# Fitting a minibinder to the strands and helices of YbeY

The surface this binder covers on endoribonuclease YbeY, from a Cellvibrionales bacterium, runs from a set of strands across an aromatic patch to a cluster of histidines. The binder is a 66-residue helical protein with a short tail. All structures and effects on binding here are computed by a prediction model, not measured.

The target sequence: MRLHLTVDRQHSINYLPTDELLQQWANSAYANHDEKITAEAALLIVDQATITQFNRDYRRQDKATNVLSFPANLSAIDGIIQLGDIIACAPIIHAEAEQQHKSINAHWAHMMIHSTLHLQNFDHSDTKEAQTMEALEISLLEQFGFRNPYLIAD

The starting binder: MLSEEEKKEFERLMNVVLDEMRRGRPGFIKPMMELKKFADKFMPPEEKEKIYKVFDEELKKRKFYN

## The second helix and its surroundings

The first candidate is G24→W + G27→N, in the loop before the binder's second helix. G24 grazes target A72 and L74, while the backbone of G27 hydrogen-bonds to target D85. Does the binder attach better with these mutations? No, it is predicted to attach less well, and the model cannot place it reliably. The loop may need glycine's small size or flexibility, though either mutation could be responsible.

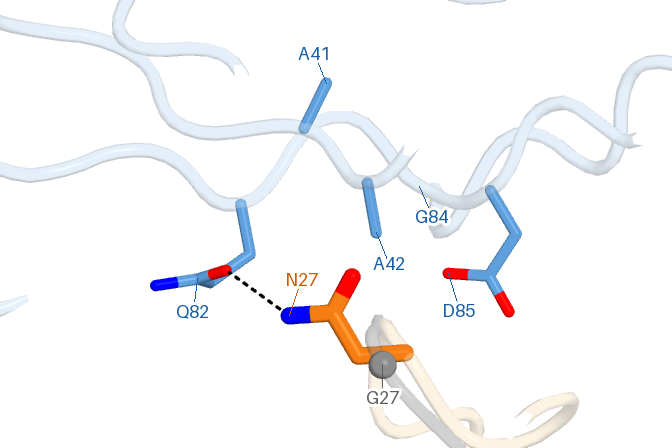
G27→N near target Q82, G84 and D85, with the old side chain gray, the new one orange and target residues blue. Throughout, dashed lines are the polar contacts of just the one model drawn; some don't hold up in repeat predictions, and the text doesn't count them.

Binder K30, on the second helix, forms a salt bridge with target D8, and L59, on the third, rests against target F54, Y58 and F70. Can K30→H + L59→Y be regarded as beneficial? No, the pair is predicted to be detrimental, with no dependable placement. Mostly neutral histidine may replace lysine's charge poorly, or tyrosine may crowd the aromatic patch.

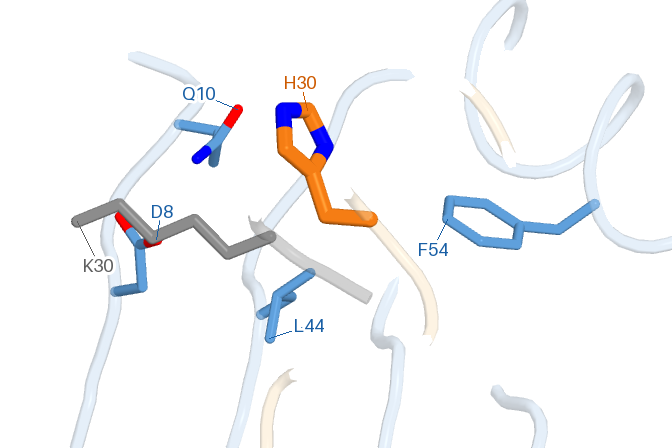
K30→H near target D8, Q10, L44 and F54.

Binder K36, farther along the second helix, only brushes target Y58. Will the target be bound less tightly after K36→M? No, more tightly, the model predicts. Methionine also only brushes the ring, but binder Y52 gains contacts with target D57 and Y58, while I29 loses target F54. An uncharged chain may let the helices settle better against this patch. The mutation is carried forward.

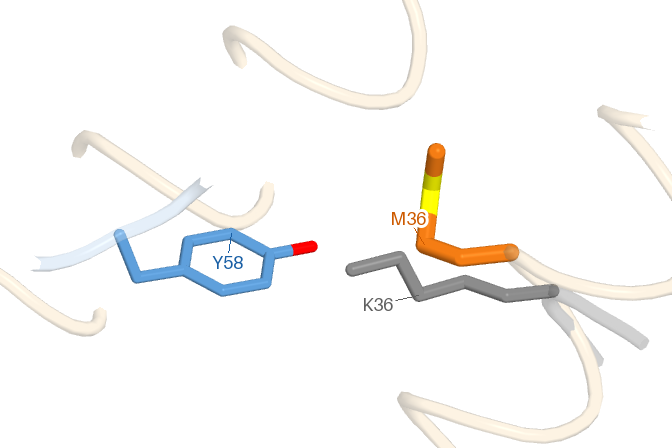
K36→M beside target Y58.

## The aromatic patch and its rim

In the binder's tail, F64 lies against target R59 and F70. Would F64→H make the binder better? Probably not; its predicted binding is far worse, and no reliable arrangement emerges. The smaller, more polar ring is probably a poor partner for a phenylalanine and the hydrocarbon stem of an arginine.

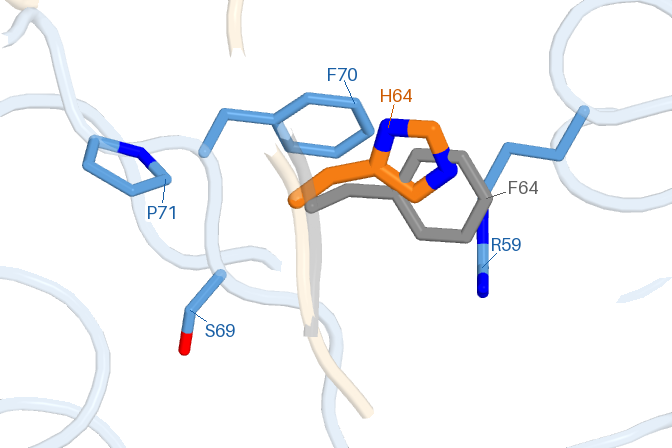
F64→H near target R59, S69, F70 and P71.

At the start of the binder's second helix, F28 touches target D85, and I29 touches target F70, D85 and I87. Is F28→M + I29→A an improvement over the best design so far? Yes, a predicted improvement, and both mutations stay. M28 meets target F70, A29 sits against L44, D85 and I87, and both backbones hydrogen-bond to D85. Binder M32 also gains contacts with target Y58 and F70. Less bulk may let the helix approach the aspartate, whose negative charge suits the free backbone NH groups at a helix's start.

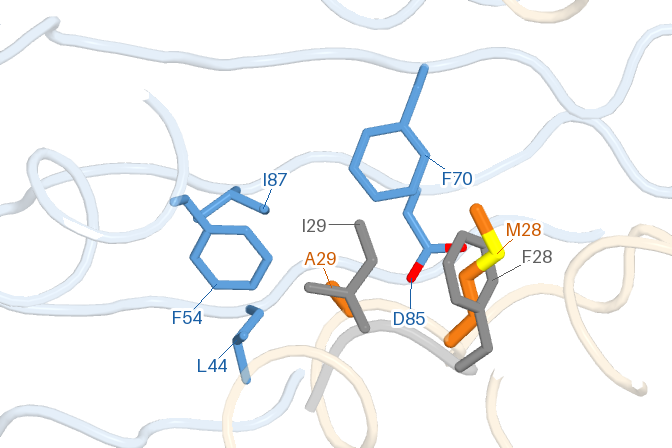
F28→M + I29→A among target L44, F54, F70, D85 and I87.

Binder V17, in the first helix, has no lasting target contact, whereas Y52, in the third, hydrogen-bonds to target D57 and leans on D57 and Y58. Is V17→T + Y52→K an upgrade? No, it is a predicted downgrade. T17 stays clear of the target, K52 keeps only the packing on D57, and binder M32 and M36 lose contacts with the aromatic patch. Losing the ring could explain this, although threonine might also unsettle the first helix.

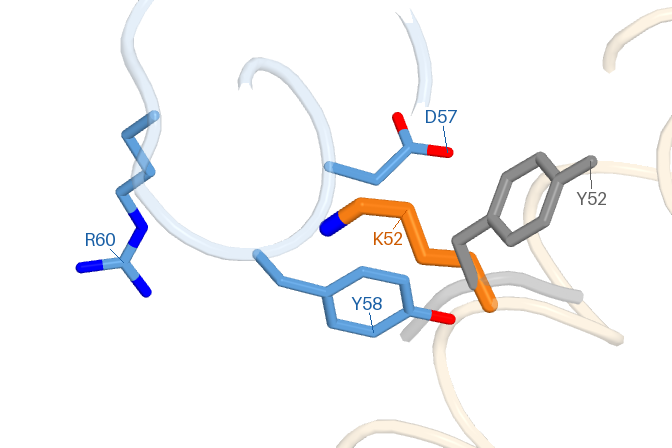
Y52→K near target D57, Y58 and R60.

On the third helix, binder D56 forms a salt bridge with target R60. Does the binder attach better after D56→A? No, the model expects it to attach less well. Alanine makes no lasting contact. Binder E49 pairs with the arginine instead, but apparently does not make up for the missing aspartate.

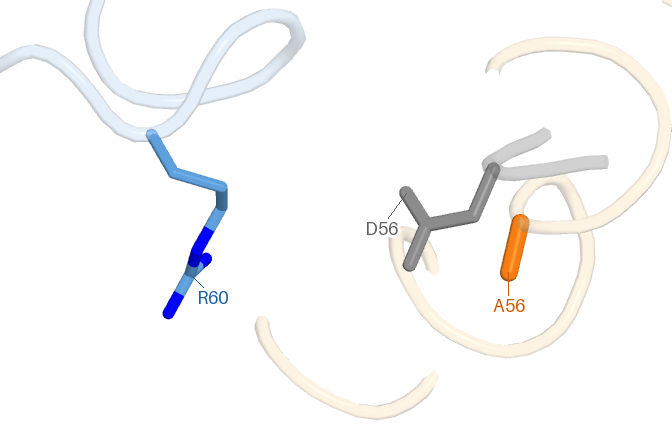
D56→A beside target R60.

Binder M33, in the second helix, touches target Q10, L44, T50 and F54, while R62, in the tail, hydrogen-bonds to the backbone of target A72. Can M33→V + R62→Y be counted as beneficial? Yes, the prediction favors the pair, and both are kept. V33 retains L44, T50 and F54, and Y62 only skims F70 and P71. Binder E49 gains a salt bridge to target R60, and F64 reaches target L68. Compact valine may fit its site more neatly, but neither mutation can be credited alone.

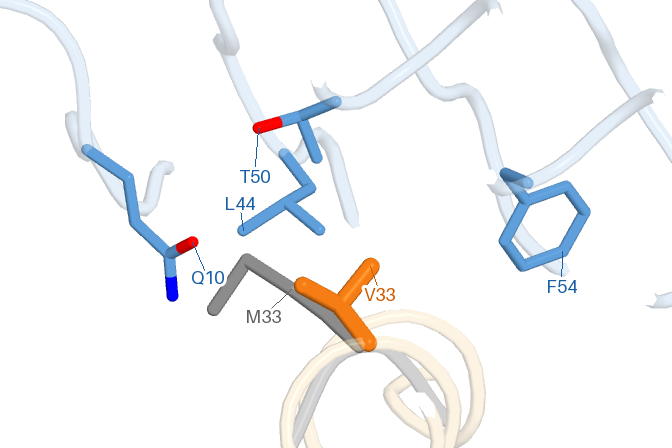
M33→V among target Q10, L44, T50 and F54.

## The tail and its partners across the interface

Binder Y65, in the tail, pairs its backbone with target S69, lies against P71, H118 and D123, and hydrogen-bonds to N121. Binder D56 still bridges to target R60. Will the target be held less tightly after D56→S + Y65→K? Yes, far less tightly in the prediction. S56 has no stable partner, and K65 retains only S69 and H118. Losing both a charge pair and a broad ring probably weakens separate parts of the interface.

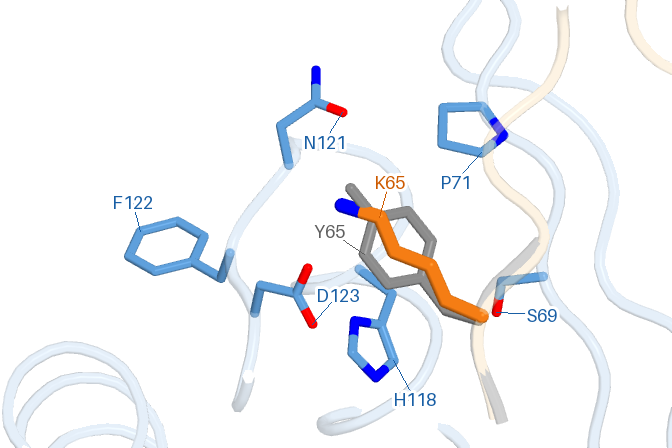
Y65→K near target S69, P71, H118, N121 and D123.

Binder P26, in the loop before the second helix, rests on target E40, A41, Q82 and G84, while Y65 occupies its site by target H118. Would P26→V + Y65→D make a better binder? Probably not; it looks far worse to the model, which finds no convincing way to dock it. Aspartate lacks the ring and could repel target D123, while branched valine may fit the loop poorly.

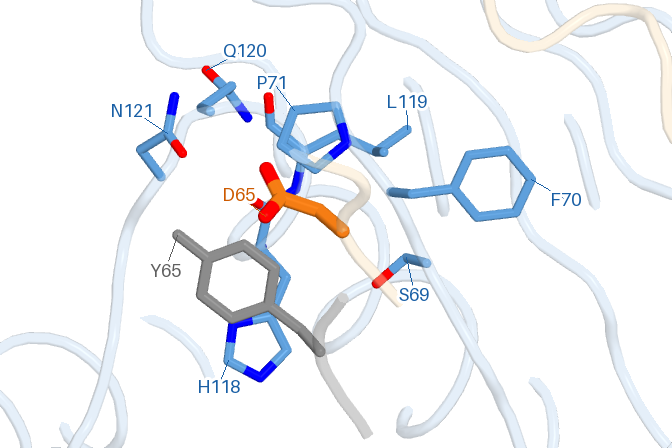
Y65→D laid onto the earlier design's pose, near target S69, P71, H118 and N121.

The next candidate, K30→G + Y65→F, alters the binder's salt-bridge partner for target D8 and its hydrogen-bond partner for target N121. Is it an improvement on the best design so far? No, it is a large predicted step backward. F65 keeps tyrosine's packing and backbone pairing but loses N121, and G30 trades the salt bridge for a backbone hydrogen bond to target Q10. The missing hydroxyl, the missing charge or a glycine-loosened helix could each contribute.

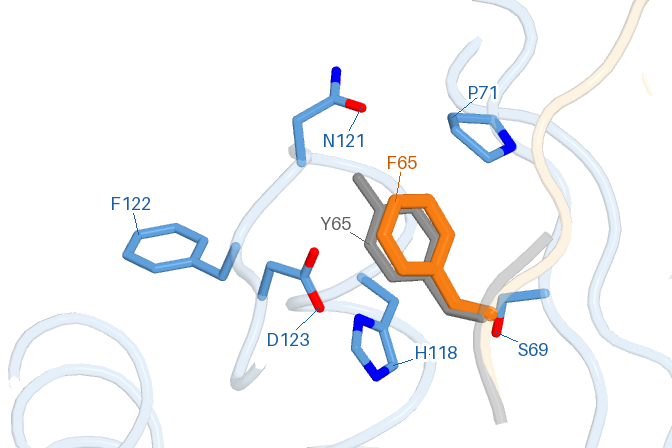
Y65→F near target S69, P71, H118, N121 and D123.

Just before the tail, binder L59 now rests on target Y58. Is L59→F an upgrade? No, the model sees a downgrade. Phenylalanine touches the same tyrosine, so the contacts do not explain the result. Together with the earlier candidate carrying tyrosine here, it suggests that a ring is too bulky.

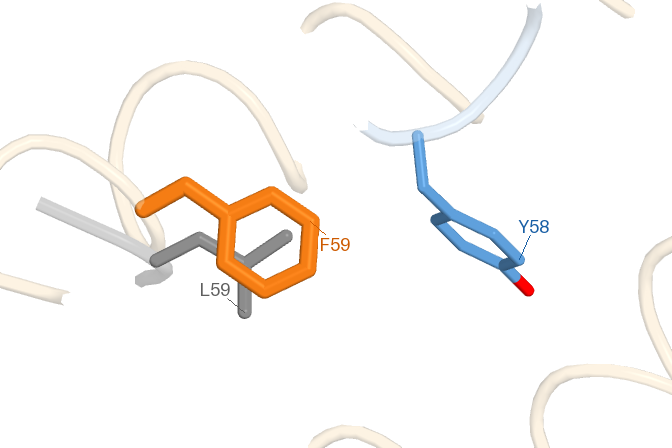
L59→F beside target Y58.

Binder F64 now lies against target R59, L68 and F70. Does the binder attach better after F64→N? No, it is expected to attach far less well. Asparagine keeps only F70, binder A29 and M32 lose that same target residue, and binder N66 loses its backbone hydrogen bond to target H118. As with histidine, a smaller polar group seems unable to anchor the tail.

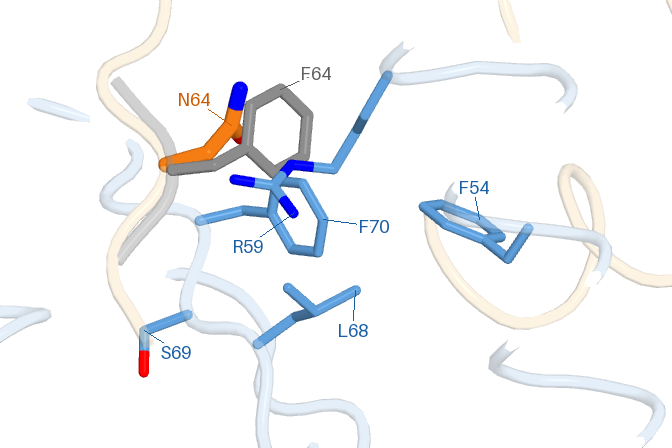
F64→N near target R59, L68, S69 and F70.

## Contacts along the target's strands, helix and loops

Back in the loop, binder G27 hydrogen-bonds through its backbone to target D85. Can G27→A be considered beneficial? No, it is predicted to be strongly detrimental, leaving the binder without a trustworthy position. Even a methyl group appears to be too much, perhaps because space is tight or the turn needs a backbone shape that favors glycine. This also fits the earlier result with asparagine.

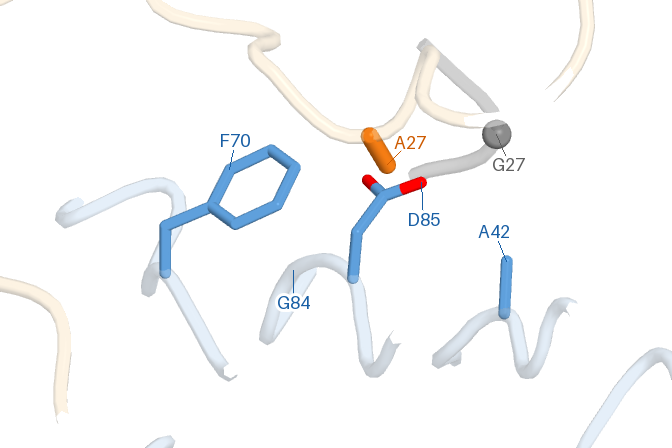
G27→A laid onto the earlier design's pose, near target A42, F70, G84 and D85.

By now, binder M36 nestles against Q53, F54 and Y58 on the target's helix. Will the target be bound less tightly after M36→F? Yes, far less tightly by prediction, and the model cannot settle on a complex. Since methionine improved on lysine, the site seems to want a nonpolar chain that can bend, which a rigid ring cannot do.

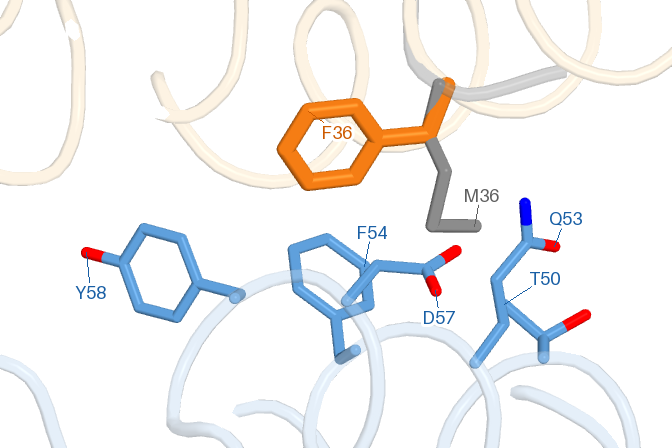
M36→F near target Q53, F54, D57 and Y58.

In the tail, binder K63 forms a salt bridge with target D123. Would K63→S make the binder better? Probably not; predicted binding looks unchanged, and lysine stays. Serine gives up the bridge and barely reaches target S69, F70 and P71. This charge pair may be worth little because water competes for both partners.

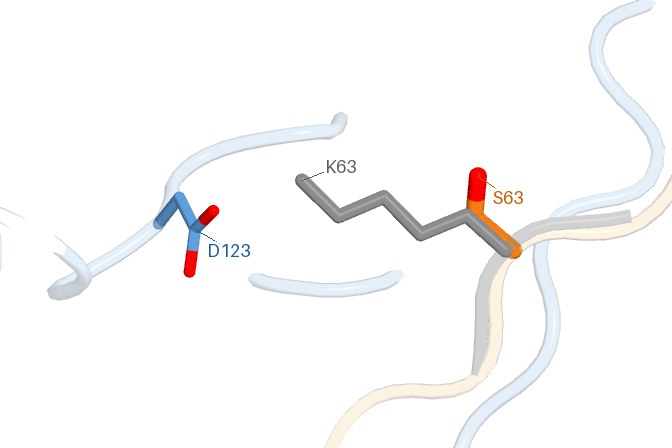
K63→S beside target D123.

On the third helix, binder E49 pairs with target R60, and Y52 leans on target D57 and Y58. Does E49→A + Y52→H improve on the best design so far? No, it is a predicted step backward. A49 has no lasting contact, and H52 keeps D57 but loses Y58, as lysine did. The lost ring contact, the lost salt bridge or both could be the cause.

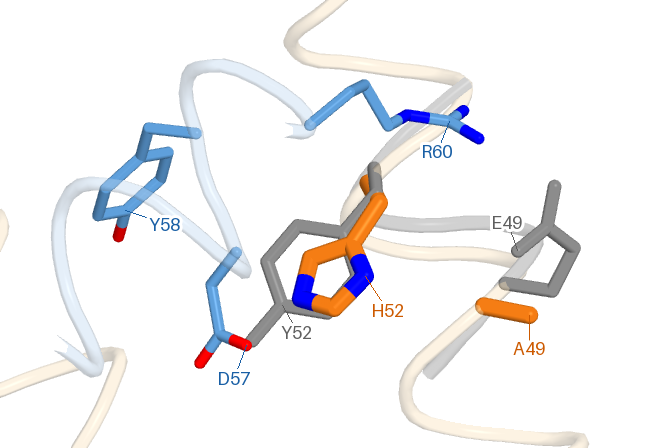
E49→A + Y52→H near target D57, Y58 and R60.

Binder P26 still sits on target E40, A41, Q82 and G84. Is P26→A an upgrade? Yes, it is a predicted upgrade, and it is kept. Alanine holds on to A41 and G84 and adds a backbone hydrogen bond to Q82. Binder R25, K37 and D40 gain contacts with target Q82, T50 and Q53, respectively. Unlike proline, alanine has a backbone NH to donate, and it avoids valine's bulk, which may explain the gain.

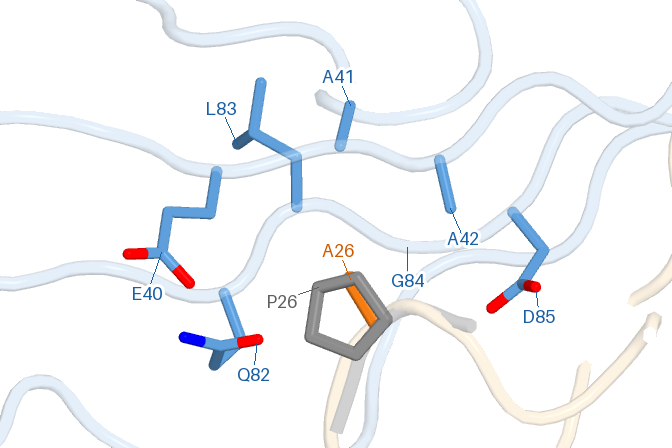
P26→A near target E40, A41, Q82, G84 and D85.

## What this surface wants

The best design overall carries P26→A + F28→M + I29→A + M33→V + K36→M + R62→Y. It is predicted to bind far better than the starting design, with a confidently modelled interface.

Its sequence: MLSEEEKKEFERLMNVVLDEMRRGRAGMAKPMVELMKFADKFMPPEEKEKIYKVFDEELKKYKFYN

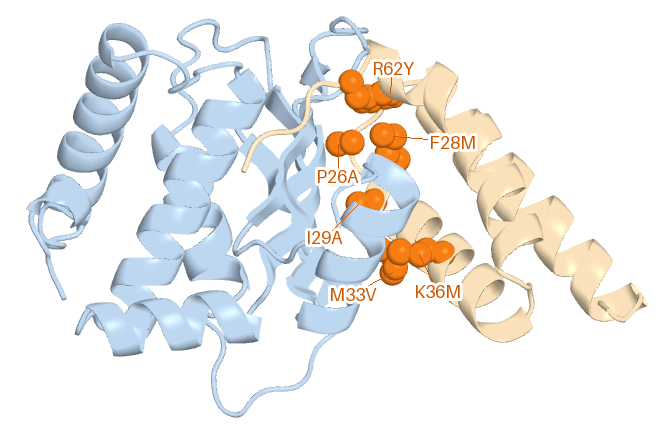
The final complex, with the target pale blue, the binder pale orange and side chains that differ from the start as orange spheres.

Against the target's strands, the predictions favor small residues that bring the binder's backbone close to target Q82 and D85: alanine at 26, glycine at 27, and the M28 and A29 pair. Over the aromatic patch of target F54, Y58 and F70, they favor moderately sized nonpolar side chains, as in binder M32, V33, M36 and L59.

In the tail, they favor phenylalanine at 64 and an acid at 56 just upstream, facing target R60. Binder Y65, Y52, E49 and K30 also look worth keeping, though each was changed only alongside another mutation. The salt bridge from binder K63 appears dispensable.

The predictions argue against any side chain at binder position 27, rings at 36 or 59, and smaller polar replacements for F64.